An arginine juts from one of the helices of our target, a bacterial DUF4296 domain-containing protein, with glutamates to one side and a stretch of hydrophobic side chains to the other. Facing it is a nanobody, the binder we will follow from mutant to mutant. Every structure and every change in binding here is computed by a prediction model, not measured.

The target sequence is: MWQRSALIALCAVLLAACSGSDDRFVETYTDILVVRMSQRDSTDGNRQVQDVLAKHGYSEEAFRREFIERARDPERLRTLLDTARARALRHVELKAKLQQSNRQR

The starting nanobody is: EVQLVESGGGLVQPGGSLRLSCAASGGTFSIYVMGWFRQAPGKEREFVAAIDNKGSITAYADSVKGRFTISADNSKNTAYLQMNSLKPEDTAVYYCAKMSYFVGVDWGQGTLVTVSS

Structure prediction before any mutation:
Amino acid sequence: MWQRSALIALCAVLLAACSGSDDRFVETYTDILVVRMSQRDSTDGNRQVQDVLAKHGYSEEAFRREFIERARDPERLRTLLDTARARALRHVELKAKLQQSNRQR
Amino acid sequence: EVQLVESGGGLVQPGGSLRLSCAASGGTFSIYVMGWFRQAPGKEREFVAAIDNKGSITAYADSVKGRFTISADNSKNTAYLQMNSLKPEDTAVYYCAKMSYFVGVDWGQGTLVTVSS
């Protein structure tokens, strides 16, 4: 019982680490970009970025460490950043359309 | 746009030392990493070292650990690469890069390091 539960938990952690670490990084980066597109270079924007990091389970140092490890492969890093940028733009566009629709009601 | 200017390359004998500098201008309040990459003739560009924007977190290629040290001076927006115990296989064009959340990856023009007797 215990060994089977530990094996299942270990496999889940390994699978999350193998695929989920890039996903979590990209989602976190996406949310940061949404904040920056909405509130550029402000104290409130900086606070919201800290809230985004915490939401995804990052300290600021932990996120920098993940960034620096991905910087070893700048071509792959560029791909992840481009994915996040595209997602952030879609998020901002959808939010704007929703706000426009609500005003027209 | 970020502008990156590398300096400090040159010709040095095996066992010698060089210090590369990378001055960055422009930027944002976003988290970023400064890095050094190198490309020898006929080879692909490879990672050398990286440092976070606070100067506290570093990473190195295995081939340079113990010989190269990356550092940063945030007041000057400059990253440094101290290269000690240089070997002929360290001969390459060295590129500085700034990798930031908002703009992605910006590259400098490169500085040549030649290690030869």

Numbering runs sequentially along each chain, not by an antibody scheme, and our arginine is R64. At the start, the nanobody's CDR2 loop meets it with D52, K54 and I57. Binder V33 in CDR1 and M99 in CDR3 cover the target's hydrophobic F67, I68, A71 and L77.

If I31V and D52N are introduced together, the predicted verdict is weaker binding. In CDR1, I31 grazes target E60, F63 and R64, while the shorter valine makes no lasting contact. D52 rests against R64, but the neutral asparagine only brushes target I68. Lost reach or lost charge could be responsible, and this mutant cannot separate them. Neither replacement is kept.

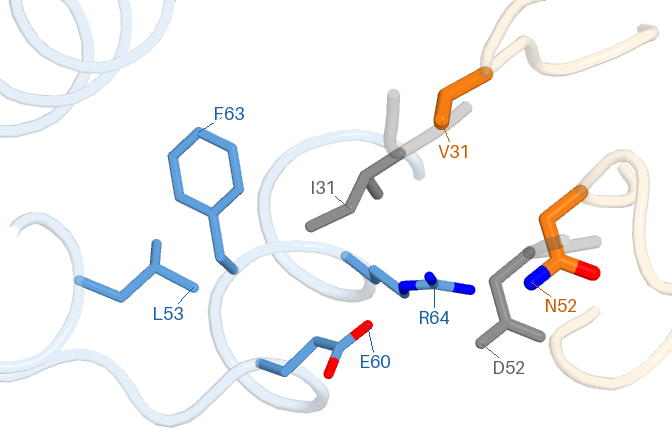
I31V and D52N near target E60, F63 and R64, with old side chains in gray, new ones in orange and target residues in blue. The close-ups each come from a single predicted structure, whose polar contacts are dashed; only those that persist from model to model count as bonds in the text.

Mutant Y101R behaves, in the model, about like the starting design. In CDR3, the tyrosine lies against target Y29, I32, F63 and F67 and has a backbone hydrogen bond to Y29. Arginine retains only the packing against Y29, and the contacts do not explain why that costs so little. Y101 stays.

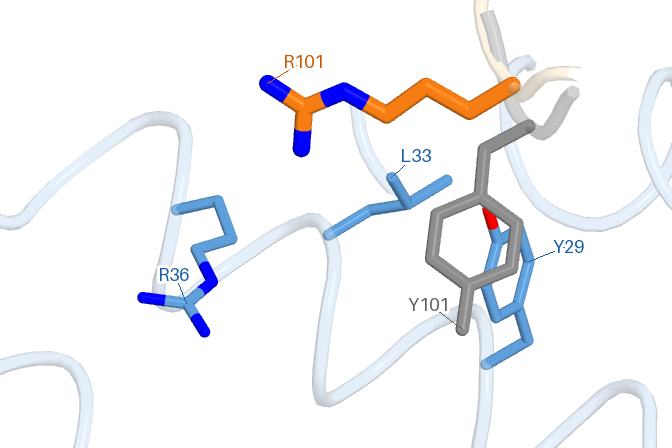
Y101R with target Y29, L33 and R36, the old binder overlaid on the new pose.

Try S100W, and predicted binding drops. The serine has a backbone hydrogen bond to target Y29, whereas the tryptophan mutant cannot be placed reliably. This part of CDR3 may lack room for so large a ring, and serine is retained.

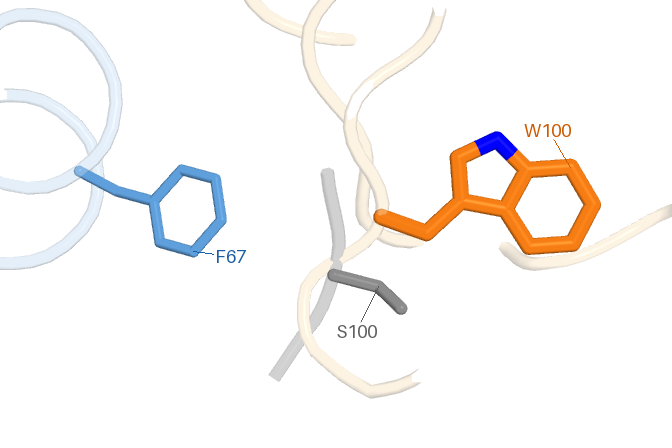
S100W with target F67.

F102W renders the binder about as potent as before, by prediction. Phenylalanine leans on target R36, and tryptophan does the same while reaching M37. Either ring can lie along an arginine, and the extra surface apparently adds little, so the replacement is left behind.

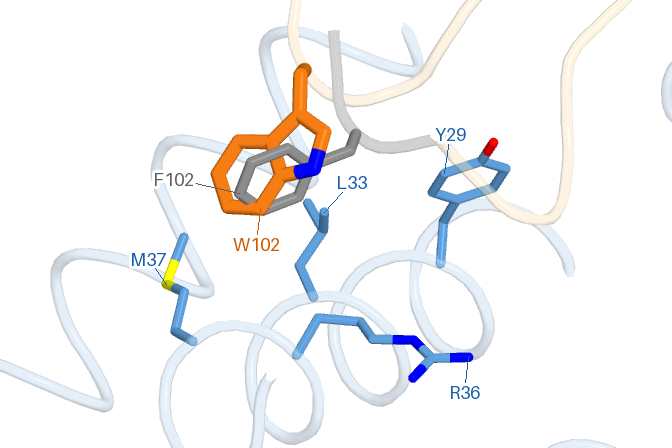
F102W with target Y29, L33, R36 and M37.

If G104A goes in, binding is expected to suffer. This CDR3 glycine only skims target Y29 and L81, while alanine settles against R78. A new contact is no guarantee of a gain: glycine permits backbone shapes that other residues resist, and the loop may need one. G104 stays.

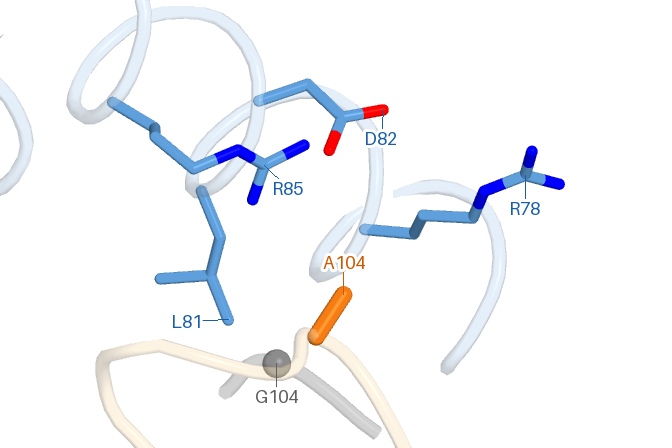
G104A with target R78, L81, D82 and R85.

Mutant Y101F is modelled as roughly equivalent to the starting design. Without the hydroxyl, the residue keeps its backbone hydrogen bond to target Y29 and its packing against Y29 and I32, but trades F63 and F67 for L33. Elsewhere, binder V33 picks up target A71, and binder D52 slips off R64. The hydroxyl looks dispensable, but the replacement is not adopted.

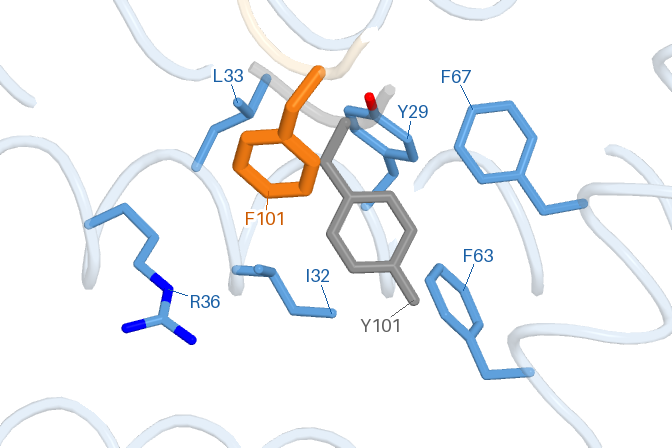
Y101F with target Y29, I32, L33, F63 and F67.

Try G104D, and binding falls, according to the model. Where glycine made only glancing contact, aspartate forms a salt bridge with target R78, but it also sits near the like-charged target D82. Repulsion may contribute, although alanine's result suggests that losing glycine is a cost in itself. The starting design stands.

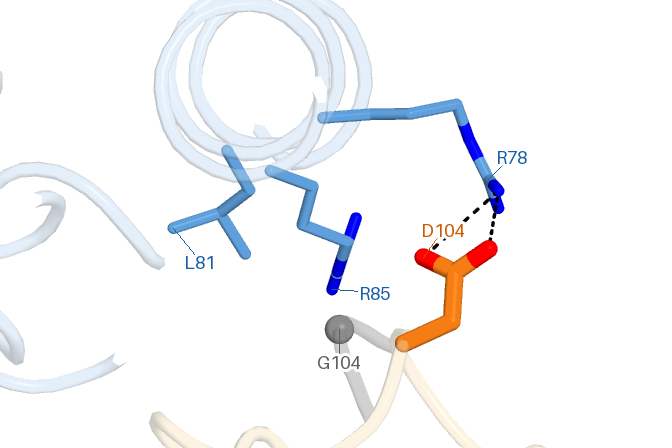
G104D with target R78, L81 and R85.

G104K makes the nanobody a weaker predicted binder. The model finds no dependable pose, so there are no contacts to compare with glycine's. A positive charge evidently offers no rescue at this position, and the lysine is discarded.

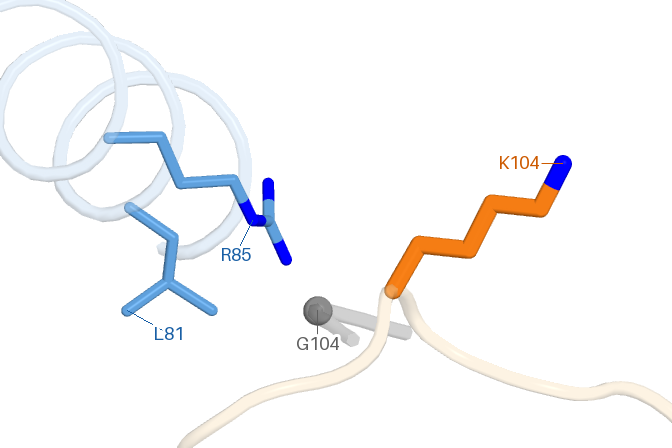
G104K with target L81 and R85.

If F29W is introduced, the forecast is essentially no change in binding. The binder's F29, in CDR1, has no stable partner on the target, while tryptophan reaches R36. Touching a flexible surface arginine may simply be worth little, and F29 remains.

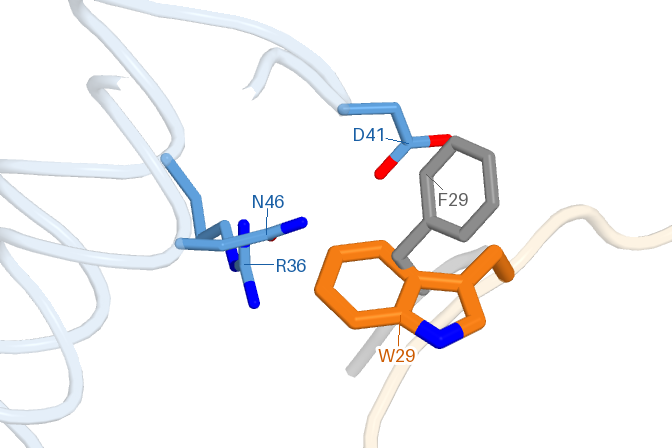
Binder F29W with target R36, D41 and N46.

Mutant G104E comes out of the calculation as a compromised binder. Glutamate extends further than aspartate, but the pose is too uncertain to say what it meets. With small, acidic and basic replacements all faring worse, the simplest inference is that the loop needs glycine's flexibility or tiny size. The starting design is still the best design so far.

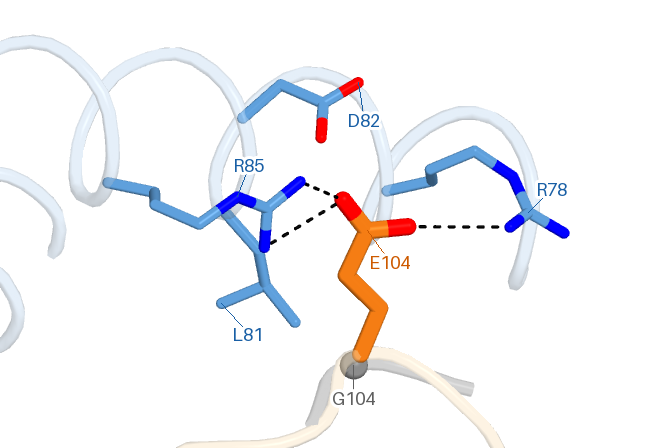
G104E with target R78, L81, D82 and R85.

Try I31F, and predicted binding rises. Isoleucine only grazes target E60, F63 and R64, whereas phenylalanine packs against them all and adds I32. The longer, flat side chain seems to fill a hollow lined by hydrophobic residues and the carbon stems of charged ones. That also fits the shorter valine losing touch here. I31F is carried forward.

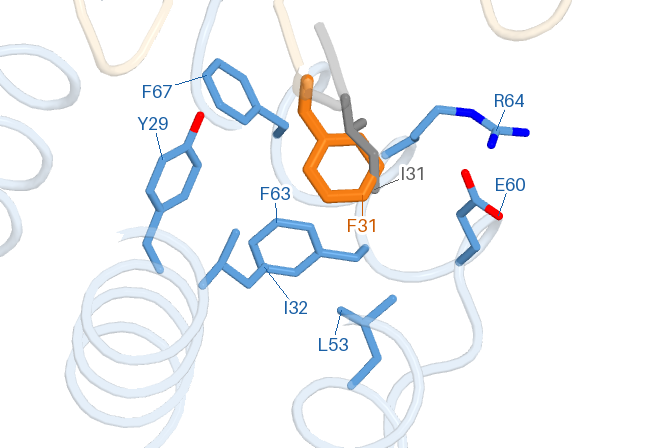
I31F with target I32, E60, F63 and R64.

Together, I57V and T58N leave predicted binding about level with that of the I31F design. In CDR2, valine keeps isoleucine's hold on target R64, R65 and I68 but gives up E61. Position 58 stays peripheral, brushing I68 as threonine and both R65 and I68 as asparagine. Binder F31 also loses target F63. The interface appears to tolerate this trimming, but the pair is not kept.

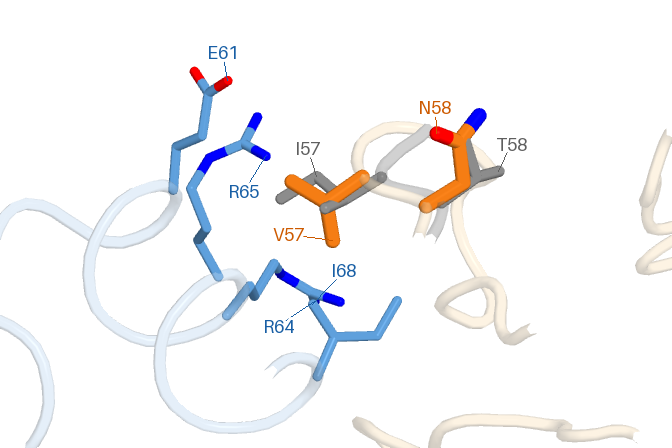
I57V and T58N with target E61, R64, R65 and I68.

If V33W is introduced, the computed verdict is a severe loss of binding. Valine sits against target F67 and I68, and tryptophan spreads further, onto A71 and L77. That is territory binder M99 already covers, and M99 loses A71 while gaining L81. Binder V105 also comes away from target R78. The big ring probably crowds a patch that was already well filled, so valine stays.

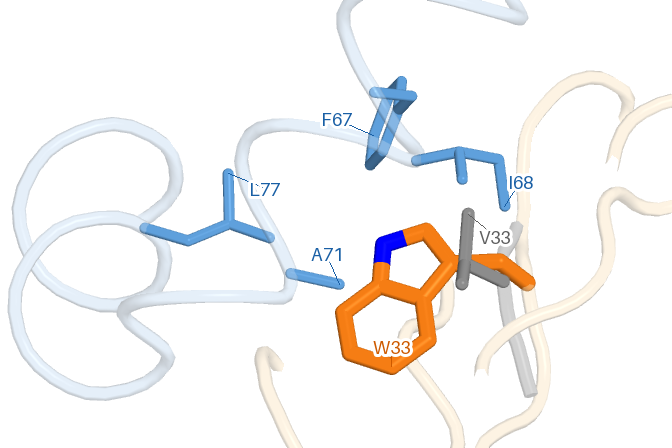
V33W with target F67, I68, A71 and L77.

Mutant N53D behaves as an improved binder in the prediction. Asparagine hardly reaches target R64, but aspartate, nearly the same shape and negatively charged, forms a salt bridge with it. The charge may also offset binder K54, which sits close to that same positive arginine. Over in CDR1, binder S30 gains a hydrogen bond to target R36. N53D joins I31F in the best design so far.

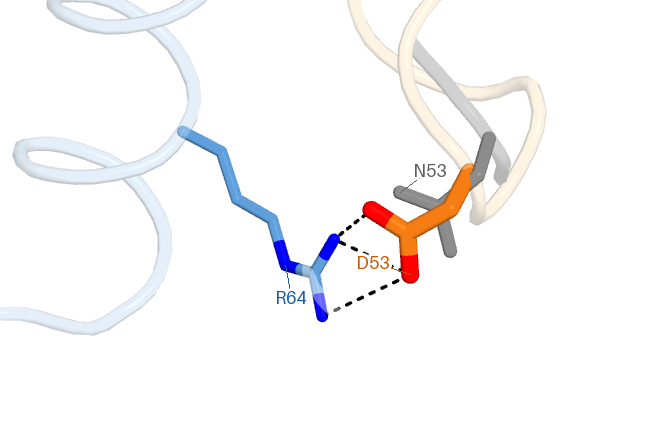
N53D with target R64.

Try Y101H with V103G, and modelled binding strengthens. In the best design so far, Y101 now lies against target Y29 and L33 with a backbone hydrogen bond to R85, and histidine preserves all of this. V103 has no consistent contact, while glycine lightly touches target D82 and R85. Elsewhere, binder F29 gains target R36, and target A71 passes from binder V33 to F47. A slimmer, more flexible CDR3 may seat better, though neither replacement can be credited alone. Both are carried forward.

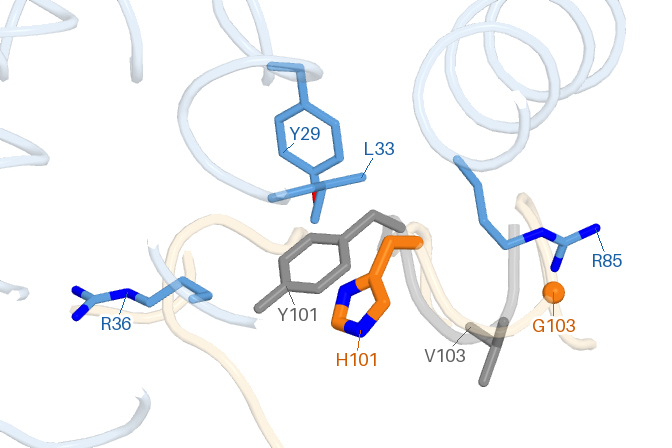
Y101H and V103G with target Y29, L33, R36 and R85.

V105I renders the binder far less potent, by prediction. In CDR3, valine nestles against target P74 and R78, with a backbone hydrogen bond to R78. Isoleucine keeps the packing but loses the bond, and the nanobody shifts on the target. Binder F29 leaves target R36 and R40, and binder H101 loses its backbone bond to R85. One extra carbon seems enough to disturb a snug fit, so valine is retained.

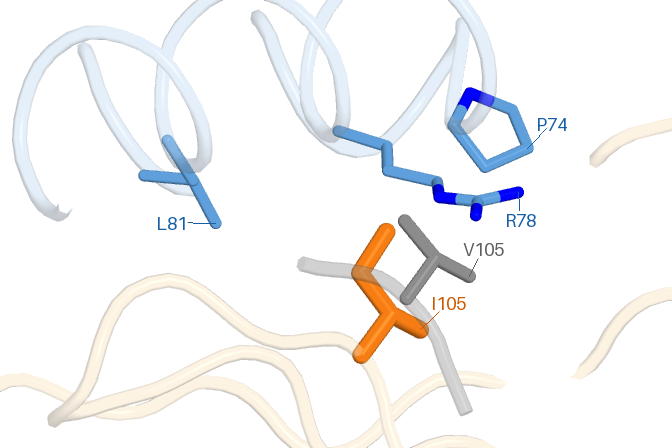
V105I with target P74, R78 and L81.

The best design overall carries I31F, N53D, Y101H and V103G. It is predicted to bind far better than the start, and its interface is modelled with confidence.

Its sequence is: EVQLVESGGGLVQPGGSLRLSCAASGGTFSFYVMGWFRQAPGKEREFVAAIDDKGSITAYADSVKGRFTISADNSKNTAYLQMNSLKPEDTAVYYCAKMSHFGGVDWGQGTLVTVSS

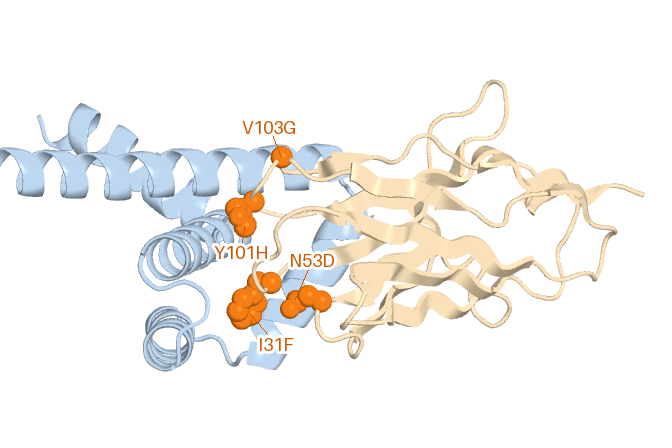
The whole final complex, with the target in pale blue, the binder in pale orange and side chains that differ from the start as orange spheres.

So what does this target want? Around its R64, the predictions favor negative charge and aromatic packing. Binder D52 and D53 form salt bridges with the arginine, K54 pairs with target E60, and a phenylalanine at binder position 31 fills the space among target I32, V49, E60, F63 and R64. Binder F29 and S30 attend to target R36.

Along the hydrophobic stretch from target F67 to L77, they favor keeping the binder's modest aliphatic side chains, V33, M99 and V105, flanked by framework aromatics F37, F47 and W107. CDR3 adds backbone hydrogen bonds to target R78 and R85, and does best with H101 and G103 together, although position 101 tolerates several side chains.

The predictions argue against tryptophan at binder positions 33 or 100, even the small step to isoleucine at 105, and giving up glycine at 104. Extra bulk is favored where there seems to be a hollow to fill, as at 31, and earns little where it merely reaches more surface, as at 29 and 102.